Edits to a nanobody against a HicB family antitoxin

The target was a type II toxin-antitoxin system HicB family antitoxin from Chloroflexota, possibly a single domain of it: MSDSITLKAETRLVDGVYWSGLSDLGLESSGDSLDMVHEELVHVVRSWIEFQDTAGTLGYSLSVIGFLDVRDETEIHLEFLEDLA

The starting binder was a nanobody of 114 residues: QVQLVETGGGLVQPGGSLRLSCTASGFPVIFRVMTWYRQAPGKQRELVAVIYGVRGRTNYTDSVRGRFTISRDNTKNMVYLQMNSLKPEDTAVYYCNVGLSDSWGQGTQVTVSS

Backbone model:
Amino acid sequence: MSDSITLKAETRLVDGVYWSGLSDLGLESSGDSLDMVHEELVHVVRSWIEFQDTAGTLGYSLSVIGFLDVRDETEIHLEFLEDLA
Amino acid sequence: QVQLVETGGGLVQPGGSLRLSCTASGFPVIFRVMTWYRQAPGKQRELVAVIYGVRGRTNYTDSVRGRFTISRDNTKNMVYLQMNSLKPEDTAVYYCNVGLSDSWGQGTQVTVSS
């Protein structure tokens, strides 16, 4: 049985600088290009997961934003939803 | 509750230095985009410096590049702005901000004058 969740990041271009983030989790980054901001956010999310896992709070933090039944084998995917309007 | 408190402003002569501090609470700064802005009387608030990413990448507006340094202390949850070679044109209220928030604190006044 495949068990996964997908976190959906928003990306914006503001005054020539890209911003990307997961507002529900308070995670974000910036960059000079789409590739850069996406790479930086991946690093932020990975570090956040490690921080939460070490503290034993990963399941709780994800449940607050609506991902219930997260288990140790649950895969976490990051998807970028581009919104350049 | 998210709070940002700016300190360290003051009166300094041209060529002098100041170090501003931003104390953040309610969120870890390492996971956010942290920015210093400034606003001089009669002008729009402008970006000065930004620090972001786990590795602490930085960028600056051209007028301060080489003179100002943004940094952070993730264990104390603080962001700093080291301002060297200050000019009268740097006179402003300086604000710390998180992400694209439009919620601003009181800021800290920096005055560069003979």

The site joined a helical surface of the target, including Glu40, His43, Val44, Ser47, Trp48 and Phe51, to a strand running from Gly26 to Gly31, with Trp19 on another strand. The binder's CDR1 lay along the first strand and reached the helix, CDR2 met the helix and Ser30, and CDR3 touched Glu28 and Trp19. Numbering is sequential along each chain and follows no antibody scheme. All structures were modelled, and every verdict on binding was a prediction drawn from those models, with nothing measured.

The first design put tryptophan in place of the binder's Phe31, in CDR1. The phenylalanine lay against the target's Leu27, Val44, Ser47, Trp48 and Phe51, while its backbone hydrogen-bonded to that of Glu28. The edit was predicted to boost binding, and this design became the incumbent. Tryptophan kept the backbone bond and the hydrophobic neighbours and added a hydrogen bond to the target's Ser47, while the binder's Tyr52 gained contact with the target's Gly31. An indole, with its broad face and NH donor, probably suited a nonpolar pocket bordered by a hydroxyl.

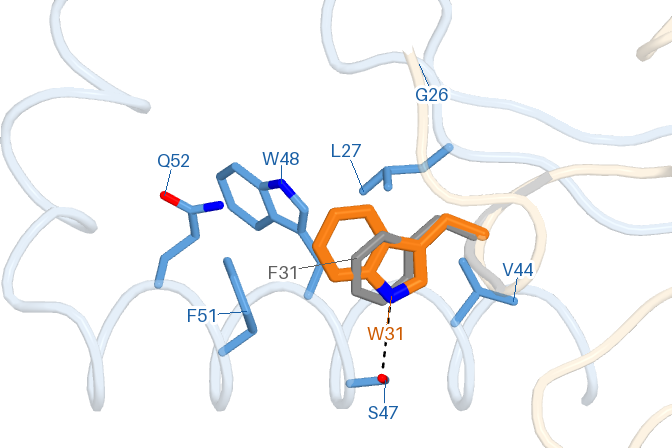
Tryptophan in place of Phe31 near the target's Leu27, Val44, Ser47, Trp48 and Phe51, with the old side chain gray, the new one orange and target residues blue. Only one of the repeated predictions is pictured each time, with dashes for its possible hydrogen bonds; a bond that most other predictions lack is treated as absent in the text.

Next came serine in place of the binder's Arg32, which touched the target's Gly26 and formed a salt bridge with Glu28. Computed binding went down sharply. No reliable pose emerged, which suggested that this incumbent depended on the arginine's reach or charge.

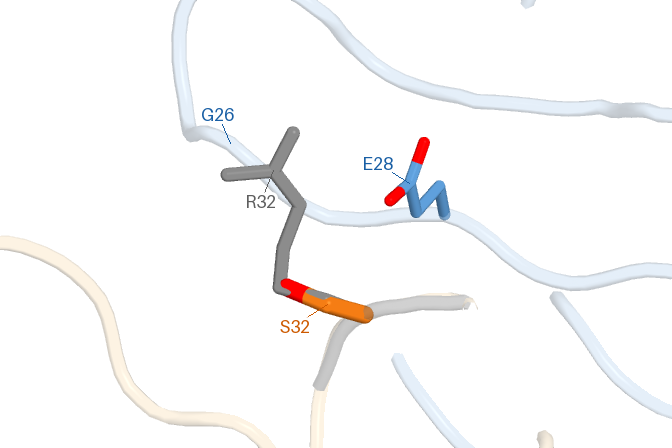
Serine in place of Arg32, with the target's Gly26 and Glu28.

In CDR2, histidine was tried in place of Tyr52, whose ring rested on the target's Ser30, Gly31 and Glu40. The design ranked worse. Histidine hydrogen-bonded to the backbone of Ser30 and still touched Glu40, but lost Gly31. Nearby, the binder's Val54 gained contact with the target's Ser47, and its Arg55 a hydrogen bond to His43. These gains apparently did not make up for the smaller ring.

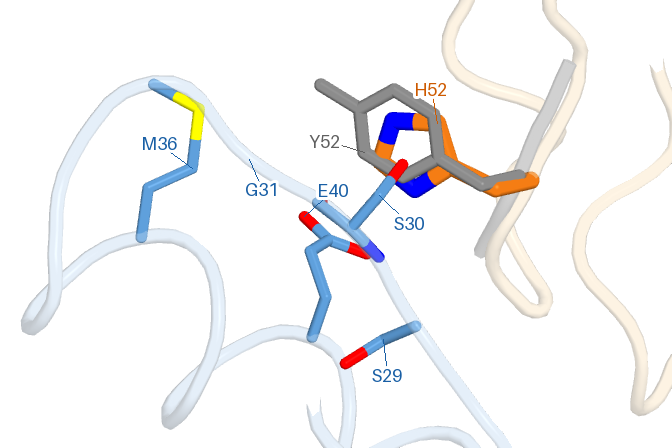
Histidine in place of Tyr52, with the target's Ser30, Gly31 and Glu40.

The neighbouring Gly53 only grazed the target's Ser29, Glu40 and Val44. Glutamine in its place was predicted to diminish binding greatly, and the complex could not be modelled with confidence. What looked like a vacancy may have been too tight for a side chain.

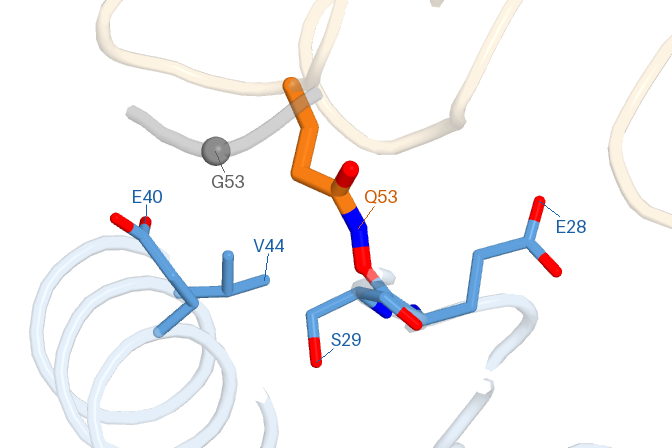
Glutamine in place of Gly53, with the target's Ser29, Glu40 and Val44.

Another design had valine in place of the binder's Trp31, which occupied the target's pocket of Leu27, Val44, Trp48 and Phe51 and bonded to Ser47. It came out far behind in the prediction, without a dependable pose. Valine was nonpolar but probably much too short to fill the space.

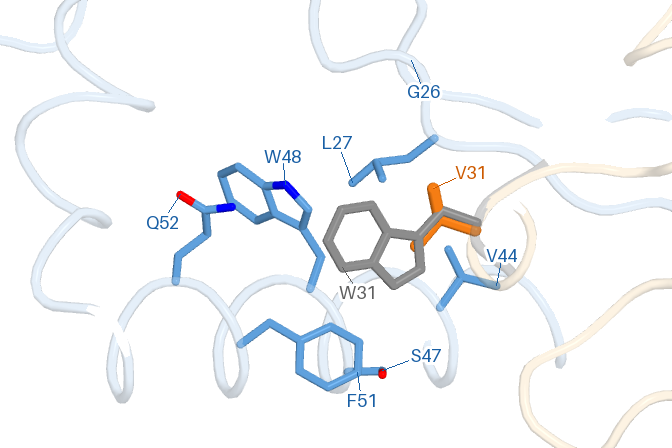
Valine in place of Trp31, with the target's Leu27, Val44, Ser47, Trp48 and Phe51.

Leucine was also tried in place of Trp31, in the same pocket. This edit was predicted to be very harmful, and the binder found no convincing position. Since both phenylalanine and tryptophan had been accommodated, the pocket seemed to need a large, flat ring as well as hydrophobicity.

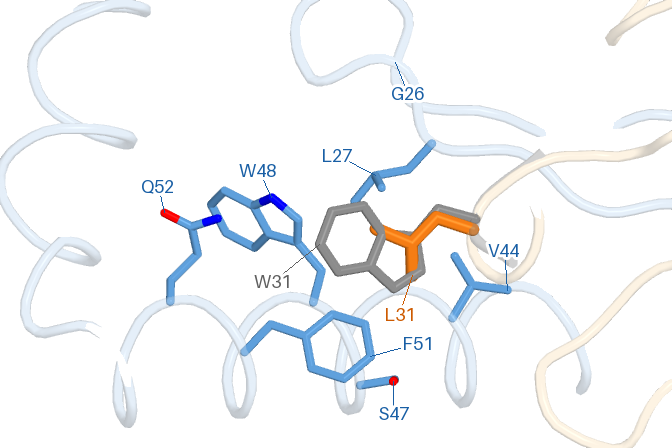
Leucine in place of Trp31, with the target's Leu27, Val44, Ser47, Trp48 and Phe51.

Phenylalanine in place of the binder's Gly53 brought a ring to the spot that skimmed the target's Ser29, Glu40 and Val44. The design ranked far worse and gave no trustworthy pose. With polar and nonpolar side chains faring alike, crowding between strand and helix was a plausible cause.

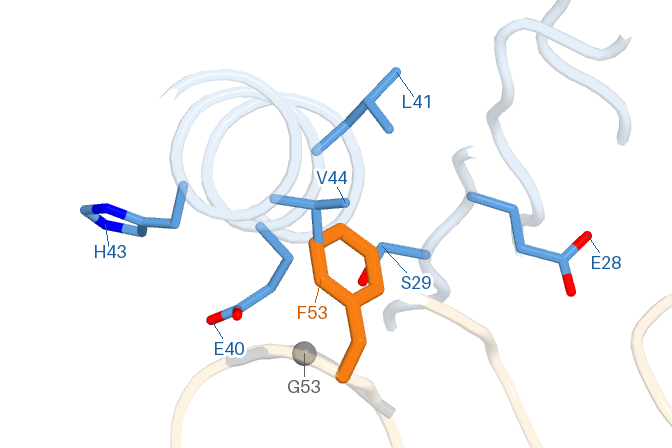
Phenylalanine in place of Gly53, laid onto the incumbent's pose near the target's Ser29, Glu40 and Val44.

Lysine in place of the binder's Arg32 kept a positive charge where the arginine met the target's Gly26 and paired with Glu28. Computed binding went down. Lysine touched both residues and hydrogen-bonded to the backbone of Gly26, but made no salt bridge, although the binder's Arg55 gained one with the target's Glu39. In this incumbent, the pairing with Glu28 seemed to call for arginine's forked guanidinium group.

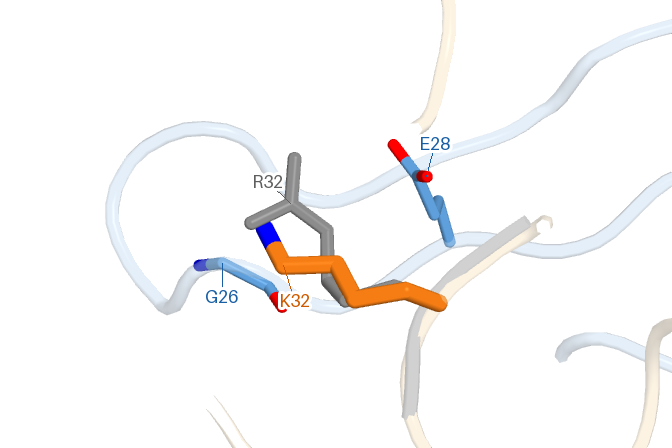
Lysine in place of Arg32, with the target's Gly26 and Glu28.

Glutamate then stood in place of the binder's Trp31, whose indole had lain among the target's Leu27, Val44, Trp48 and Phe51. The edit was predicted to diminish binding severely, and the pose was left uncertain. Besides removing the ring, it would have asked a carboxylate to give up water in a largely nonpolar pocket.

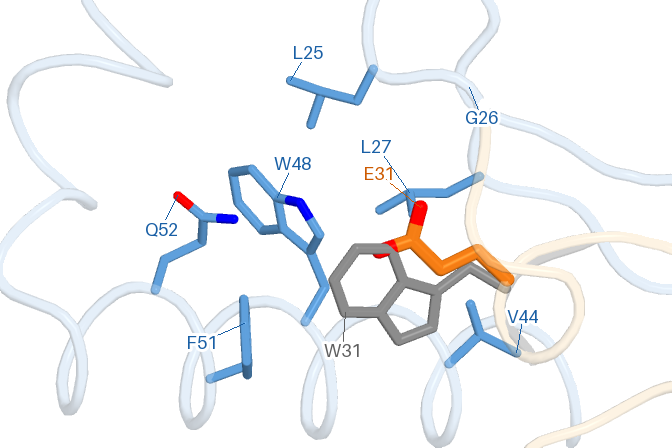
Glutamate in place of Trp31, with the target's Leu27, Val44, Trp48 and Phe51.

In CDR3, arginine was put in place of Gly99, which made a backbone hydrogen bond to the target's Glu28. This design came out ahead in the prediction and became the incumbent, carrying Trp31 and Arg99. The arginine lay against the target's Trp19. The binder's Leu100 now made the backbone bond to Glu28 and gained contact with the target's Ser23 and Gly26, while the binder's Arg32 lost its salt bridge. Arginine often sits well on an indole, but the gain may equally have come from the resettled loop.

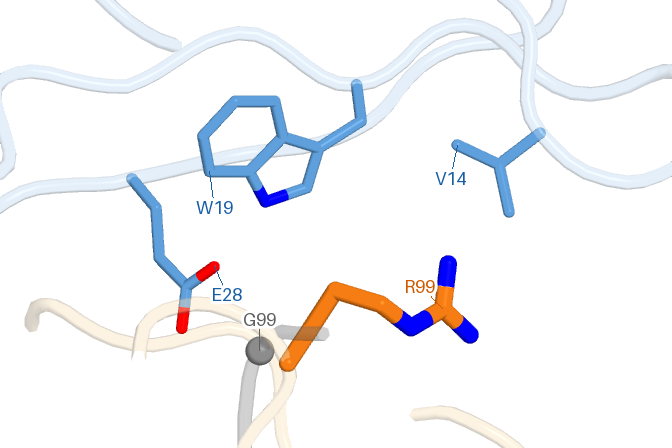
Arginine in place of Gly99, with the target's Val14, Trp19 and Glu28.

The following design had arginine in place of the binder's Tyr52, which in the new incumbent touched the target's Ser30. It ranked far worse, with no credible pose despite the acidic residues nearby. Taken with the histidine result, this suggested that tyrosine's broad, rigid ring suited the surface better than a smaller ring or a flexible cation.

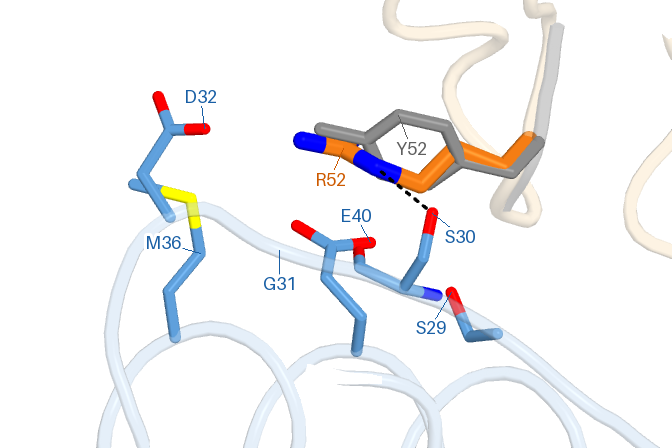
Arginine in place of Tyr52, with the target's Ser30, Gly31, Asp32 and Glu40.

Glycine was tried in place of the binder's Leu100, which touched the target's Trp19, Ser23, Gly26 and Glu28 and bonded to Glu28 through its backbone. Computed binding fell steeply. Glycine held no lasting contact with the target, and the return of the salt bridge between the binder's Arg32 and the target's Glu28 did not compensate. The leucine side chain had probably both covered target surface and steadied the loop for its backbone bond.

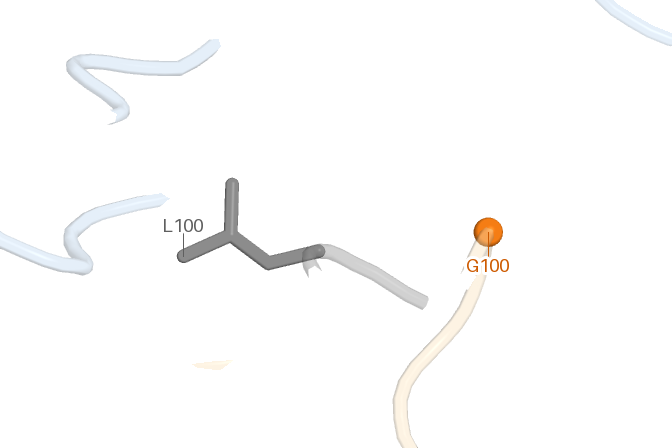
Glycine in place of Leu100, with the old binder laid onto the new pose and no target residue near enough to draw.

Back in CDR1, glycine went in place of Val33, which lay along the target's Glu28, Ser29 and Ser30 and made a backbone hydrogen bond to Glu28. The edit was predicted to be very harmful, leaving no well-defined pose. Valine favors an extended backbone, so glycine may have loosened this segment as well as removing its packing.

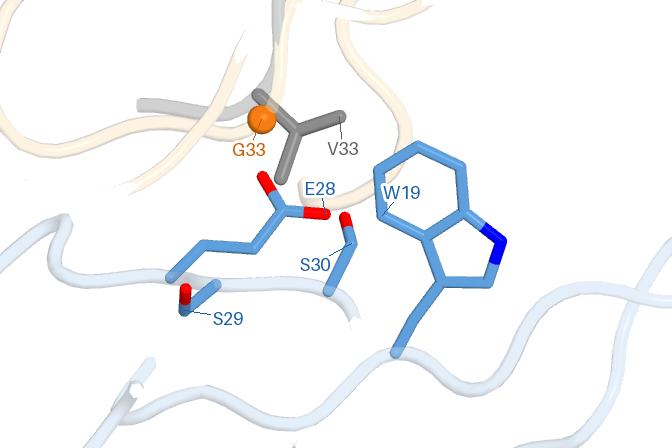
Glycine in place of Val33, with the target's Trp19, Glu28, Ser29 and Ser30.

Threonine in place of the binder's Val54 introduced a hydroxyl where CDR2 touched the target's Val44. The edit was predicted to be harmless but no help, and the incumbent stayed. Threonine kept the contact, presumably because it had valine's branched shape and the position tolerated some polarity.

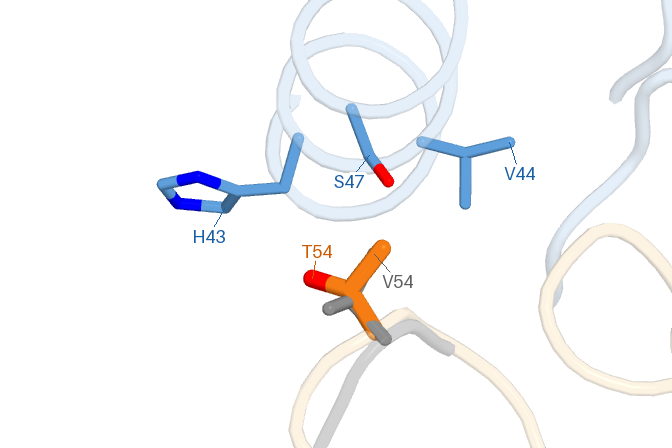
Threonine in place of Val54, with the target's His43, Val44 and Ser47.

Threonine was likewise put in place of the binder's Val33, against the target's strand from Glu28 to Ser30. This design came out far behind in the prediction and could not be placed reliably. Shape alone was therefore unlikely to be enough at position 33, which seemed to need a fully nonpolar side chain, perhaps because it was more buried than position 54.

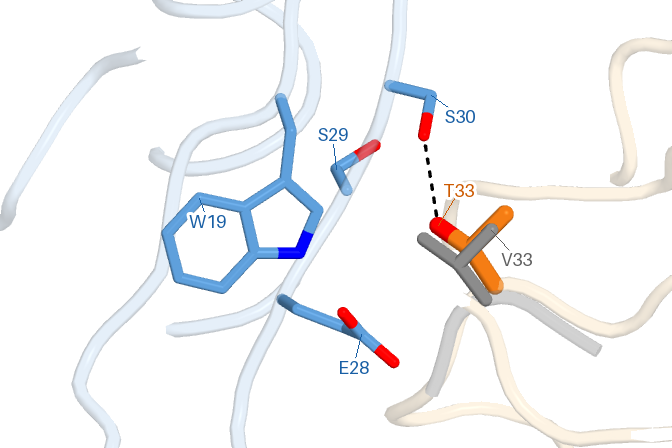
Threonine in place of Val33, with the target's Trp19, Glu28, Ser29 and Ser30.

Alanine in place of the binder's Gly53 added only a methyl group beside the target's Ser29, Glu40 and Val44. Computed binding dropped heavily, again with no secure pose. Either there was no room even for a methyl, or the loop needed a backbone conformation that only glycine adopts easily. Both explanations also fitted glutamine and phenylalanine.

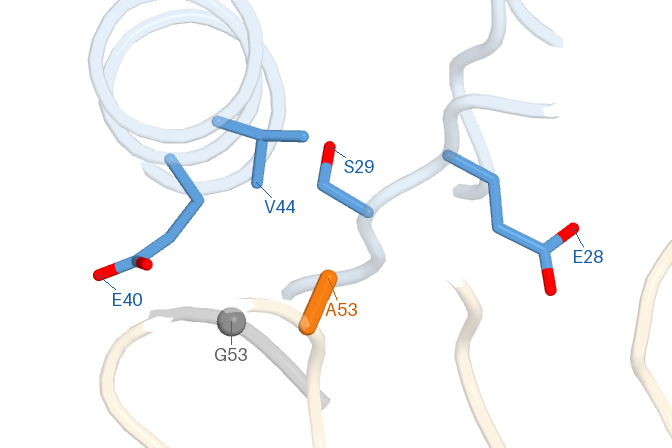
Alanine in place of Gly53, with the target's Ser29, Glu40 and Val44.

Methionine was tried in place of Val98, a CDR3 residue that only brushed the target's Glu28. The design ranked about level with the incumbent and was not carried forward. Methionine made no persistent target contact, so the position probably contributed little directly. The binder's Phe27 gained contact with the target's Gly26 and Leu27, without evident benefit.

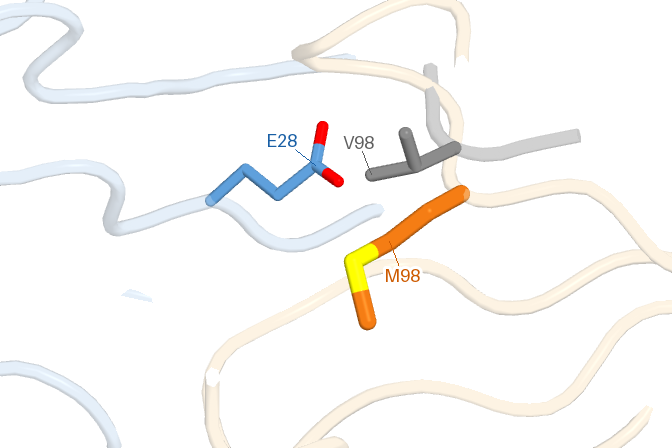
Methionine in place of Val98, with the target's Glu28.

Serine in place of the binder's Arg32 was tried again, now alongside Arg99. In this incumbent, Arg32 touched the target's Gly26 and Glu28 and hydrogen-bonded to the backbone of Gly26, but had no salt bridge. The edit was predicted to be helpful, and the design became the incumbent. Serine touched only Glu28, so its own contacts did not explain the gain. The binder differed from the earlier serine design only by Arg99. Once CDR3 had shifted and Leu100 had reached the target's Gly26, the long arginine at position 32 may have become an obstruction.

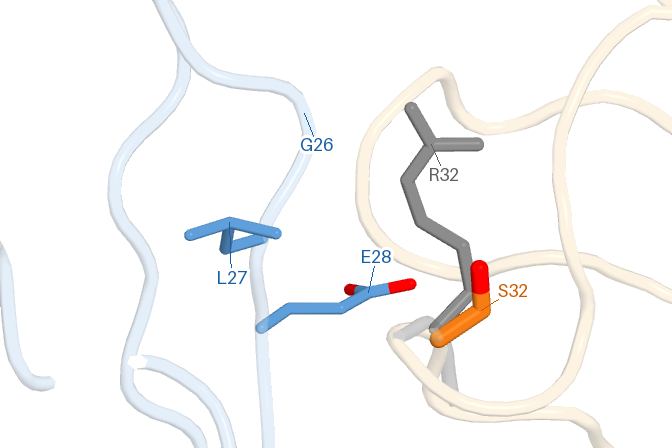
Serine in place of Arg32, with the target's Gly26, Leu27 and Glu28.

That design, carrying Trp31, Ser32 and Arg99, was the best overall and ranked far better than the start in the prediction: QVQLVETGGGLVQPGGSLRLSCTASGFPVIWSVMTWYRQAPGKQRELVAVIYGVRGRTNYTDSVRGRFTISRDNTKNMVYLQMNSLKPEDTAVYYCNVRLSDSWGQGTQVTVSS

Its interface was modelled with moderate confidence. The binder's Arg99 lay on the target's Val14 and Trp19 and formed a salt bridge with Asp15, which also accepted a hydrogen bond from the framework residue Tyr37. The binder's Arg55 and Arg57 paired with the target's Glu40, and its Asn59 hydrogen-bonded to the target's Asp32.

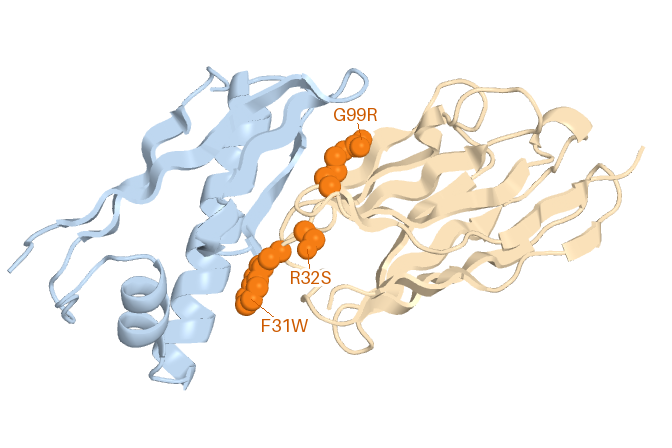
The final complex, with the target pale blue, the binder pale orange and the side chains that differ from the start as orange spheres.

Against this target, the predictions favored a large aromatic residue at binder position 31, with tryptophan the best of those tried in the pocket by the target's Trp48 and Ser47. They favored valine at 33 and leucine at 100, both hydrogen-bonded through their backbones to the target's Glu28, along with tyrosine at 52, glycine at 53 and arginine at 99 against the target's Trp19. Position 32 depended on its surroundings, preferring arginine alongside Gly99 and serine alongside Arg99. Threonine at 54 and methionine at 98 made little difference. The predictions argued against aliphatic or acidic residues at 31, glycine or threonine at 33, histidine or arginine at 52, every side chain tried at 53, and the loss of the side chain at 100.